# Designing a minibinder for a Vitreoscilla GAF domain-containing protein

The target is a GAF domain-containing protein from Vitreoscilla.

Target sequence: MSQNLIKDYLRTQGIKLPIEMVQVAYLTLGTVYNVAEVKDLPANLWQDTTHDFDAVSVLEQSGIHNDFLRSVYAVLDSTFQRYPAKVALYVVQPEVEGLVLNRFWHNGMNMPQSLNAAEHGQCLLHRVAQTGWGQLIDDAQRWVNISEMSAEESHLGLSQMLWPLTTPSGAVLGVLYVTSPEVAAFDENAQAWWLGAALTVADALYNVFPPVGADLED

Starting binder sequence: ELYDNAFPTVTRDDDGRLIVRFTVDGHIYEGEAEQESDDTLRVIDEARVIDTDEDRVLDDVSSDYNFRRQRARSIRFRDEDGDTHEFRRFGFDR

A model of the two together, with the target as the first chain:
């Protein structure tokens, strides 16, 4: 993603971070992505046997090579080691009508493995995927008080970030969800690095997923 | 400094009025809106903060809004200092 596209993302999502902080994170994590060692990853990393889910199988059913997943994990793990948080990566299921997202990875975030419009269309993560507008929340309790978030969602953390993983044209390929138990837990550095991770993962998805239609065009 | 992300949404209340919500500086604002043109919403008077007890308002609120897709392209407002702000959804209005 070019420097101009990073600047446009920050401006359009209303993010007031110094662009240089996000650029440093994005470039560093891009290097992590490109040099990741594949042999050291657990074979079942992308499986959730509790929910009978396997991200590798989902990609293969859509004709998508899964080699990139190791590099995505390296990016997420590298960012986590620097700025610990609960994290979930949701990916739009390719070639499926109705906007279905599958949780490809998480580190203990208690959320449904699959999100669809009928059952989950009102949850904040699915709404981020629907609209392409991200969210940064300092105190989830305030959002619960006005019915913009459920109590269950707030139990994931009082501080939350939800970043749409978008193509350069604005089509949503997934959502990176990051939470922390305390109010206002994400300072500028944490925001910049998790956003840098989101932008890096968005590039990875864009490189392997089929082109998304024009439903975000206006 | 704190960040802004707008996350504009539009719903209809029980009386059929358009209600716009959006986020500024981590707080949610709400205002009653009307359709100004085929692709524009305008808040009738002001948007008021609803997630705190503070008495804060934003003026001149409008949105380039896709009524068919039910998605905002942008949200514009004037803050209490008189400065105008505009946030746009990533990926269009090139």
């Amino acid at each position: 993603m070019s420097q101009n596209l990073i600047k446009d993302y920050l401006r359009t999502q209303g993010i007031k971070l110094p662009i240089e902080m996000v650029q440093v994170a994005y470039l560093t994590l891009g290097t992590v992505y490109n040099v990741a060692e594949v042999k050291d990853l657990p074979a079942n990393l992308w499986q959730d046997t509790t929910h009978d889910f396997d991200a590798v199988s989902v990609l293969e059913q859509s004709g998508i090579h899964n080699d990139f997943l190791r590099s995505v994990y390296a990016v997420l793990d590298s960012t986590f080691q620097r700025y610990p948080a609960k994290v979930a990566l949701y990916v739009v299921q390719p070639e499926v009508e109705g906007l279905v997202l599958n949780r490809f990875w998480h580190n203990g975030m208690n959320m449904p493995q699959s999100l669809n419009a009928a059952e989950h269309g009102q949850c904040l993560l699915h709404r981020v995927a629907q609209t392409g507008w991200g969210q940064l929340i300092d105190d989830a309790q305030r959002w619960v008080n006005i019915s913009e978030m459920s109590a269950e969602e707030s139990h994931l953390g009082l501080s939350q970030m939800l970043w749409p993983l978008t193509t350069p044209s604005g089509a949503v390929l997934g959502v990176l969800y990051v939470t922390s138990p305390e109010v206002a837990a994400f300072d500028e550095n944490a925001q910049a690095w998790w956003l840098g991770a989101a932008l890096t993962v968005a590039d990875a998805l864009y490189n392997v997923f089929p082109p998304v239609g024009a439903d975000l065009e206006d | 400094e704190l960040y802004d992300n707008a996350f504009p949404t539009v719903t209809r209340d029980d009386d059929g009025r358009l209600i716009v919500r959006f986020t500024v500086d981590g707080h949610i604002y709400e205002g009653e809106a009307e359709q100004e043109s085929d692709d524009t919403l305008r808040v009738i008077d002001e948007a008021r903060v609803i997630d705190t007890d503070e008495d804060r308002v934003l003026d001149d609120v409008s949105s380039d809004y896709n009524f068919r897709r039910q998605r905002a392209r942008s949200i514009r407002f004037r803050d209490e200092d008189g400065d105008t702000h505009e946030f746009r959804r990533f990926g269009f209005d090139r």

All structures and changes in binding described here are computed predictions, not measurements.

1. What happens when the starting binder, the first parent, takes Tyr3 to Arg, Asn5 to Val, Phe90 to Pro and Phe92 to Arg? Predicted binding is much weaker, with no reliable pose. In the parent, loop residue Phe90 rests against the target's Leu5, Asp8, Tyr9, Thr12, Thr166 and Pro168, while the other three only graze the surface. Proline probably cannot fill the ring's place, though no replacement is tested alone.

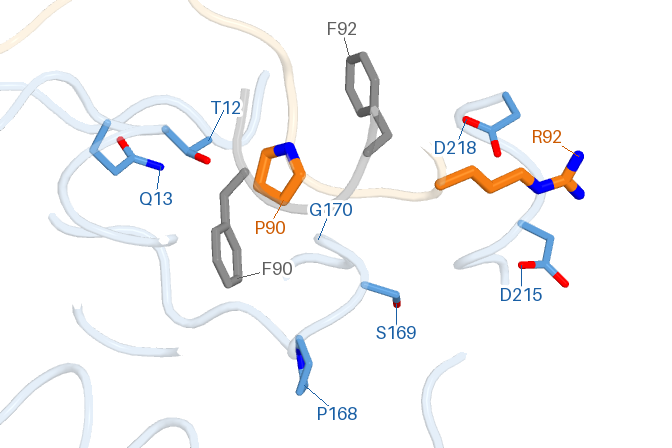
Phe90 to Pro and Phe92 to Arg near target Thr12, Pro168 and Asp218, with old side chains gray, new ones orange and target residues blue. Here and below, any dashes link polar atoms that lie close in one sampled model; a bond that most other predictions lack is treated as absent in the text.

2. How does the binder fare with Leu2 to Tyr, Phe7 to Leu, Asp51 to Tyr and Arg89 to Ser? This variant is predicted to bind far more weakly, and its placement is uncertain. The parent's Phe7, on the first strand, lies against target Val128, Trp133 and Gln135. Its loop residue Arg89 also meets Trp133 and forms a salt bridge with target Asp218. Shrinking both plausibly strips support from around the tryptophan.

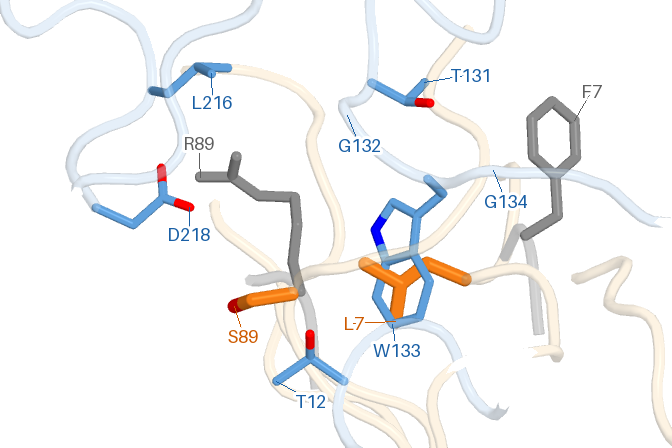
Arg89 to Ser and Phe7 to Leu, overlaid on the parent's pose, with target Trp133 and Asp218.

3. What follows from Asn5 to His, Ile28 to Ala, Arg73 to Met and Phe90 to Leu? Predicted binding is plainly weaker, and no dependable pose emerges. On the parent's third strand, Ile28 covers target Trp143, Ile146 and Glu148, while loop residue Arg73 leans on target Asp218. Lost bulk at binder positions 28 and 90, or lost charge at 73, could each contribute.

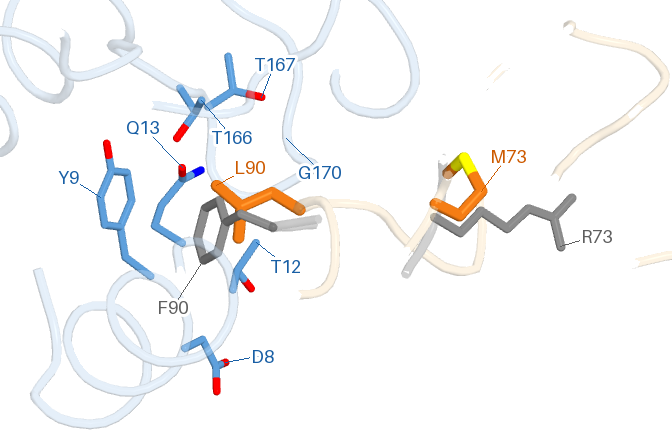
Phe90 to Leu and Arg73 to Met, with target Tyr9, Thr12 and Thr166.

4. What is the effect of Ile50 to Thr with Arg89 to Met? Binding is computed to be much weaker, without a trustworthy pose. Threonine puts a hydroxyl where the binder's loop meets nonpolar target Ile146. Methionine keeps some of arginine's length but cannot form the salt bridge to target Asp218. Either may be costly.

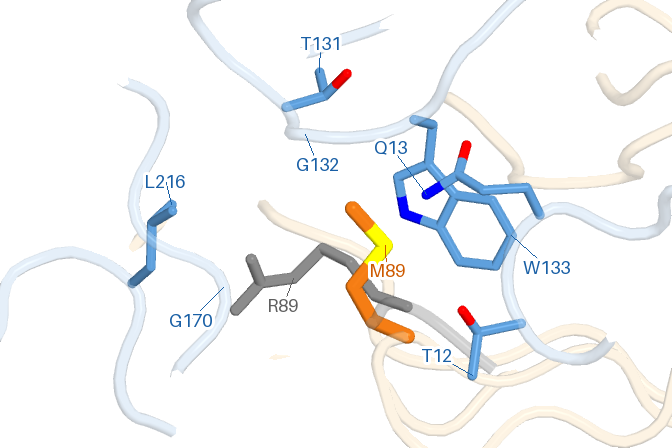
Arg89 to Met, overlaid on the parent's pose, near target Gly132 and Trp133.

5. Where do Gly26 to Ala, Phe87 to Leu and Arg88 to Tyr lead? They give plainly weaker predicted binding and an unresolved pose. The parent's Phe87, on the tenth strand, sits against target Gly14 and Trp133, whereas Gly26 and Arg88 make only glancing contact. Leucine may cover that patch less well, but the cause is not isolated.

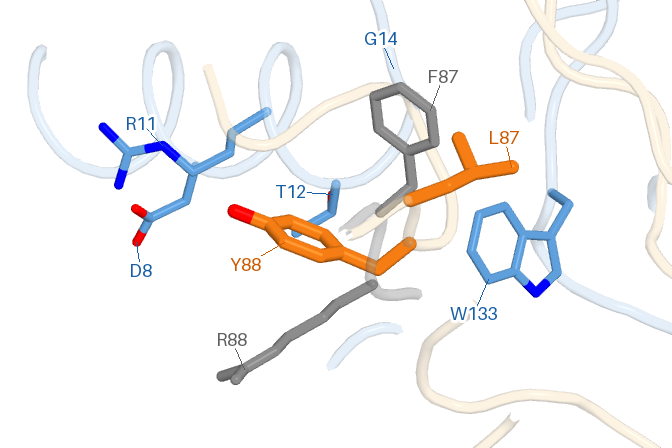
Arg88 to Tyr and Phe87 to Leu, overlaid on the parent's pose, with target Thr12, Gly14 and Trp133.

6. What comes of Arg69 to Gln and Arg71 to Glu? Predicted binding is about the same, and the parent stays. Arg69, in a loop, and Arg71, on the eighth strand, only brush the target's acidic tail, and neither replacement makes a lasting contact. These charges seem dispensable in this parent.

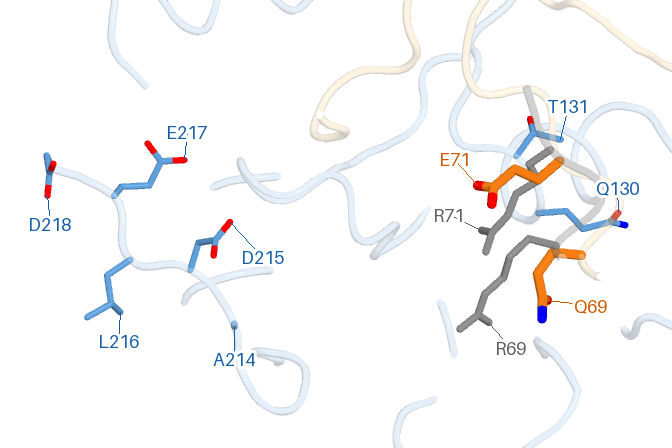
Arg71 to Glu and Arg69 to Gln beside target Gln130, Asp215 and Glu217.

7. How do Asn66 to Lys and Arg71 to Phe compare with the parent? Much weaker binding is predicted, with no settled pose. The parent's Asn66, on the seventh strand, hydrogen bonds to target Asp218. Lysine offers a complementary charge but may be too long for that geometry, and the ring at binder position 71 may also fit poorly.

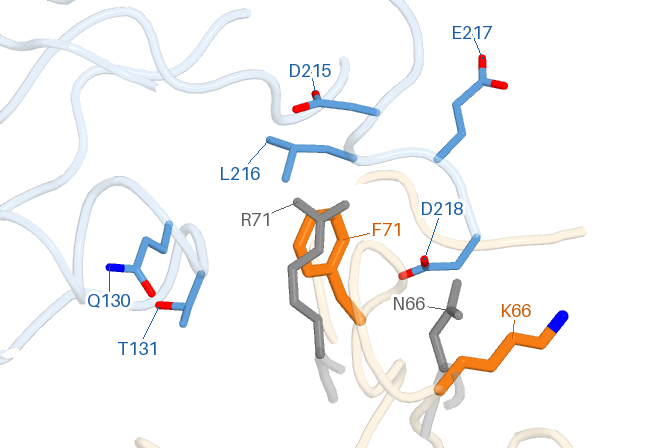
Arg71 to Phe and Asn66 to Lys, overlaid on the parent's pose, near target Thr131 and Asp218.

8. What do His27 to Trp and Arg88 to Asn do? Predicted binding becomes far weaker, and the binder cannot be placed with confidence. Both are strand positions with little contact in the parent, His27 near target Arg142 and Arg88 near target Thr12 and Trp133. The contacts do not explain so large an effect.

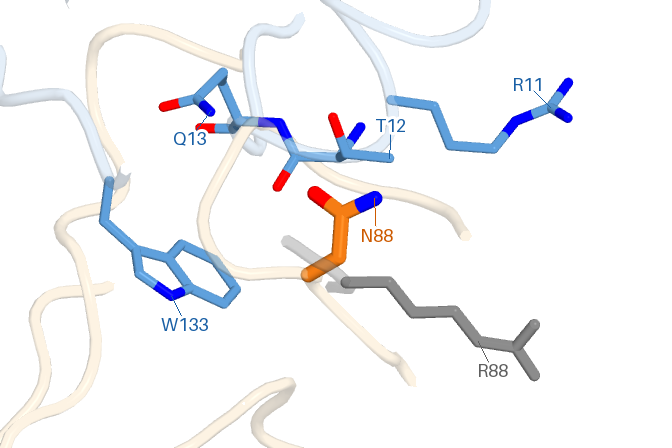
Arg88 to Asn, overlaid on the parent's pose, near target Thr12 and Trp133.

9. What results from Leu2 to Pro, Tyr3 to Leu and Phe87 to Leu? Predicted binding hardly changes, so the parent is kept. The two loop residues lose their faint contacts near target Lys16, and Leu87 only skims target Gly14 and Trp133. The pose shifts, however: binder Asn5 gains a backbone hydrogen bond to target Arg127, binder Asp53 pairs with target Arg142, and binder Ile75 meets target Trp133. These gains may offset the missing ring.

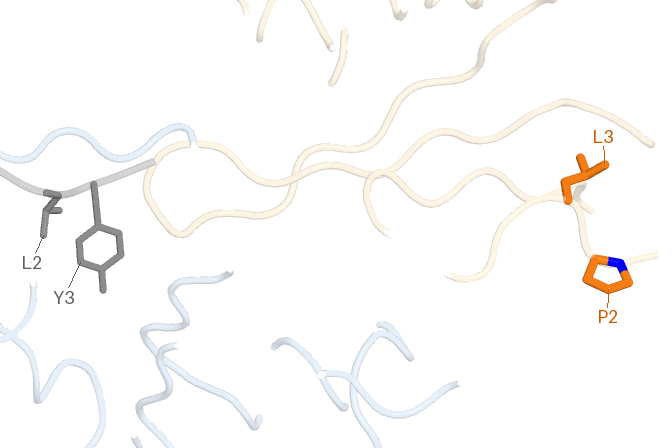
Tyr3 to Leu and Leu2 to Pro, with the old binder overlaid on the new pose and no target residue near enough to draw.

10. How does a variant with Pro8 to Val, Asn66 to Glu, Arg88 to Lys and Arg89 to Leu perform? Its predicted binding is much weaker and its pose unreliable. The parent's Pro8 touches target Trp133, and its Asn66 and Arg89 both engage target Asp218. Glutamate would likely repel that aspartate, and leucine cannot pair with it.

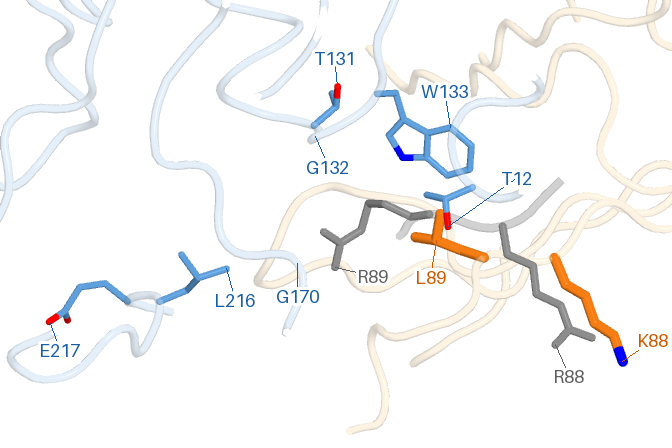
Arg89 to Leu and Arg88 to Lys, with target Thr12, Gly132 and Trp133.

11. What is the result of Gly26 to Asn and Phe87 to Tyr? Predicted binding is plainly stronger, and this variant becomes the parent. Where glycine merely grazed target Trp143, loop residue Asn26 contacts and hydrogen bonds to target Asp138 and makes a backbone hydrogen bond to target Arg142. Tyr87 keeps a ring against target Gly14 and Trp133. Binder Arg89 gains target Gly132, while binder Phe90 loses target Thr12. The new polar bonds may help, though the two replacements share the credit.

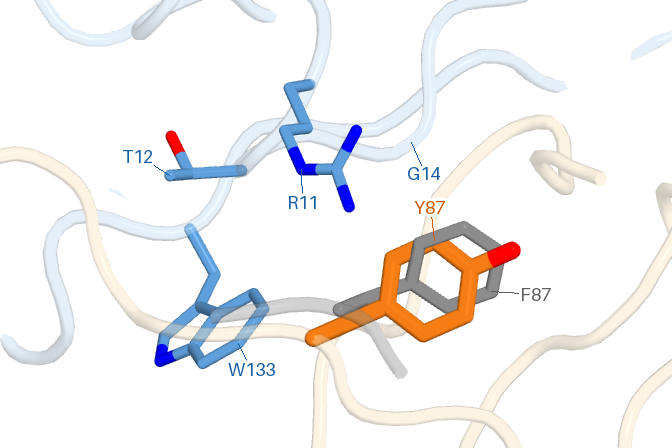
Phe87 to Tyr, with target Thr12, Gly14 and Trp133.

12. What changes with Leu2 to Tyr, Asp4 to Gln, Pro8 to Ser and Ile28 to Val? Binding is predicted to be clearly stronger, and all four are carried forward. Tyr2 and Ser8 make no steady contact, Gln4 loses a backbone hydrogen bond to target Gly14, and Val28 keeps target Trp143 and Ile146 but releases Glu148. Elsewhere, binder Phe7 leaves target Leu124 and Val128, and binder Asn26 sits less closely against target Asp138. Binder Arg69 gains hydrogen bonds with target Gln130 and Ala214, so any benefit may be indirect.

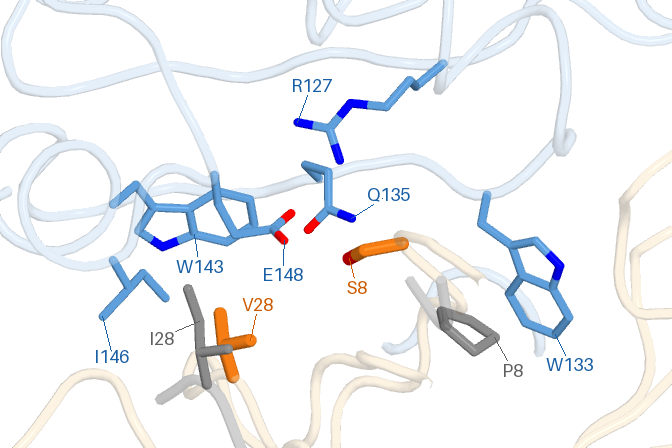
Ile28 to Val and Pro8 to Ser, with target Trp133, Trp143 and Ile146.

13. What about Tyr3 to Phe, Gln4 to Ser and Ala6 to Gly? Plainly stronger predicted binding makes this the new parent. Near the binder's N terminus, Phe3 brushes target Gly14 and Ile15, Ser4 loses glutamine's light contacts, and Gly6 still grazes target Trp133. Such sparse contacts leave the gain unexplained.

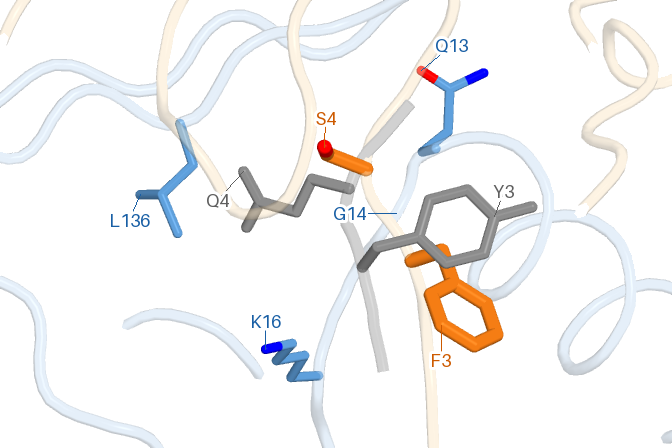
Tyr3 to Phe and Gln4 to Ser near target Gln13, Gly14 and Lys16.

14. How is binding affected by Thr9 to Trp and Asp51 to Trp? It is predicted to be far weaker, with no credible pose, and the parent stands. The parent's Thr9, on the first strand, rests on target Arg127, and loop residue Asp51 lies near target Arg142, Trp143 and Ile146. Large rings may crowd these sites, consistent with the second variant's tyrosine at binder position 51.

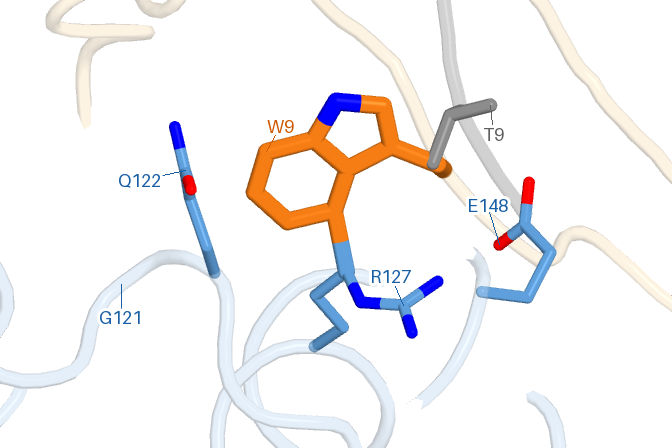
Thr9 to Trp, with target Gln122, Arg127 and Glu148.

15. What happens with Ile50 to Val and Arg88 to Lys? Predicted binding is clearly stronger, and both replacements are kept. Val50 maintains a nonpolar contact with target Ile146. Lys88 forms a backbone-to-backbone hydrogen bond with target Thr12, which arginine only brushed, suggesting better seating of the strand. The same lysine appears in the tenth variant, so it is no guarantee on its own.

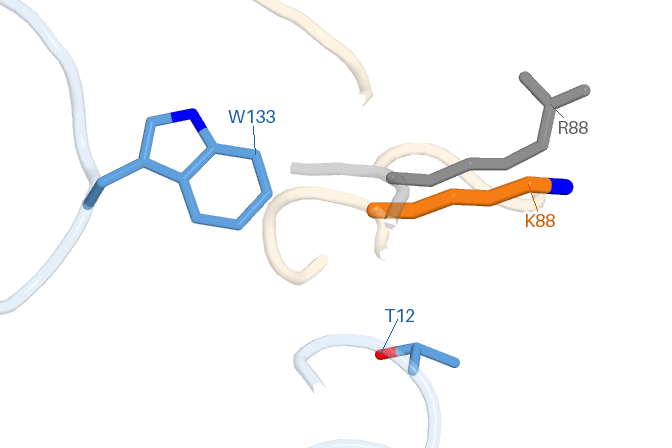
Arg88 to Lys, with target Thr12 and Trp133.

This last variant is the best overall, with much stronger predicted binding than the start and a confidently modelled interface.

Final binder sequence: EYFSNGFSTVTRDDDGRLIVRFTVDNHVYEGEAEQESDDTLRVIDEARVVDTDEDRVLDDVSSDYNFRRQRARSIRFRDEDGDTHEYKRFGFDR

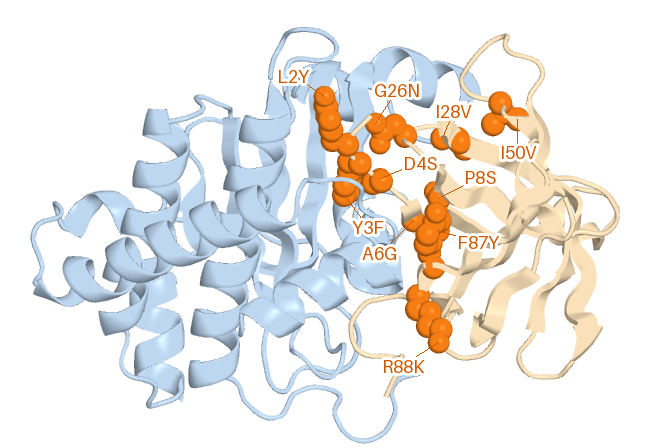
The whole final complex, with the target pale blue, the binder pale orange and side chains that differ from the start as orange spheres.

Although no replacement is tested alone, the predictions favor surrounding target Trp133 with binder Phe7, an aromatic ring at position 87 and the long side chain of Arg89. They favor Arg89 and Asn66 as partners for target Asp218, and binder Phe90 against target Tyr9 and Pro168. Target Ile146 suits branched nonpolar residues, such as valine at binder positions 28 and 50, with binder Arg21 pairing with nearby target Glu148. The best design also has Asn26 against target Leu136 and the backbone of Lys88 bonded to target Thr12.

On the binder, the predictions argue against removing the charge at 89 or the ring at 90, placing a charge at 66, using alanine at 28 or threonine at 50, and adding bulky rings at 9, 27 or 51.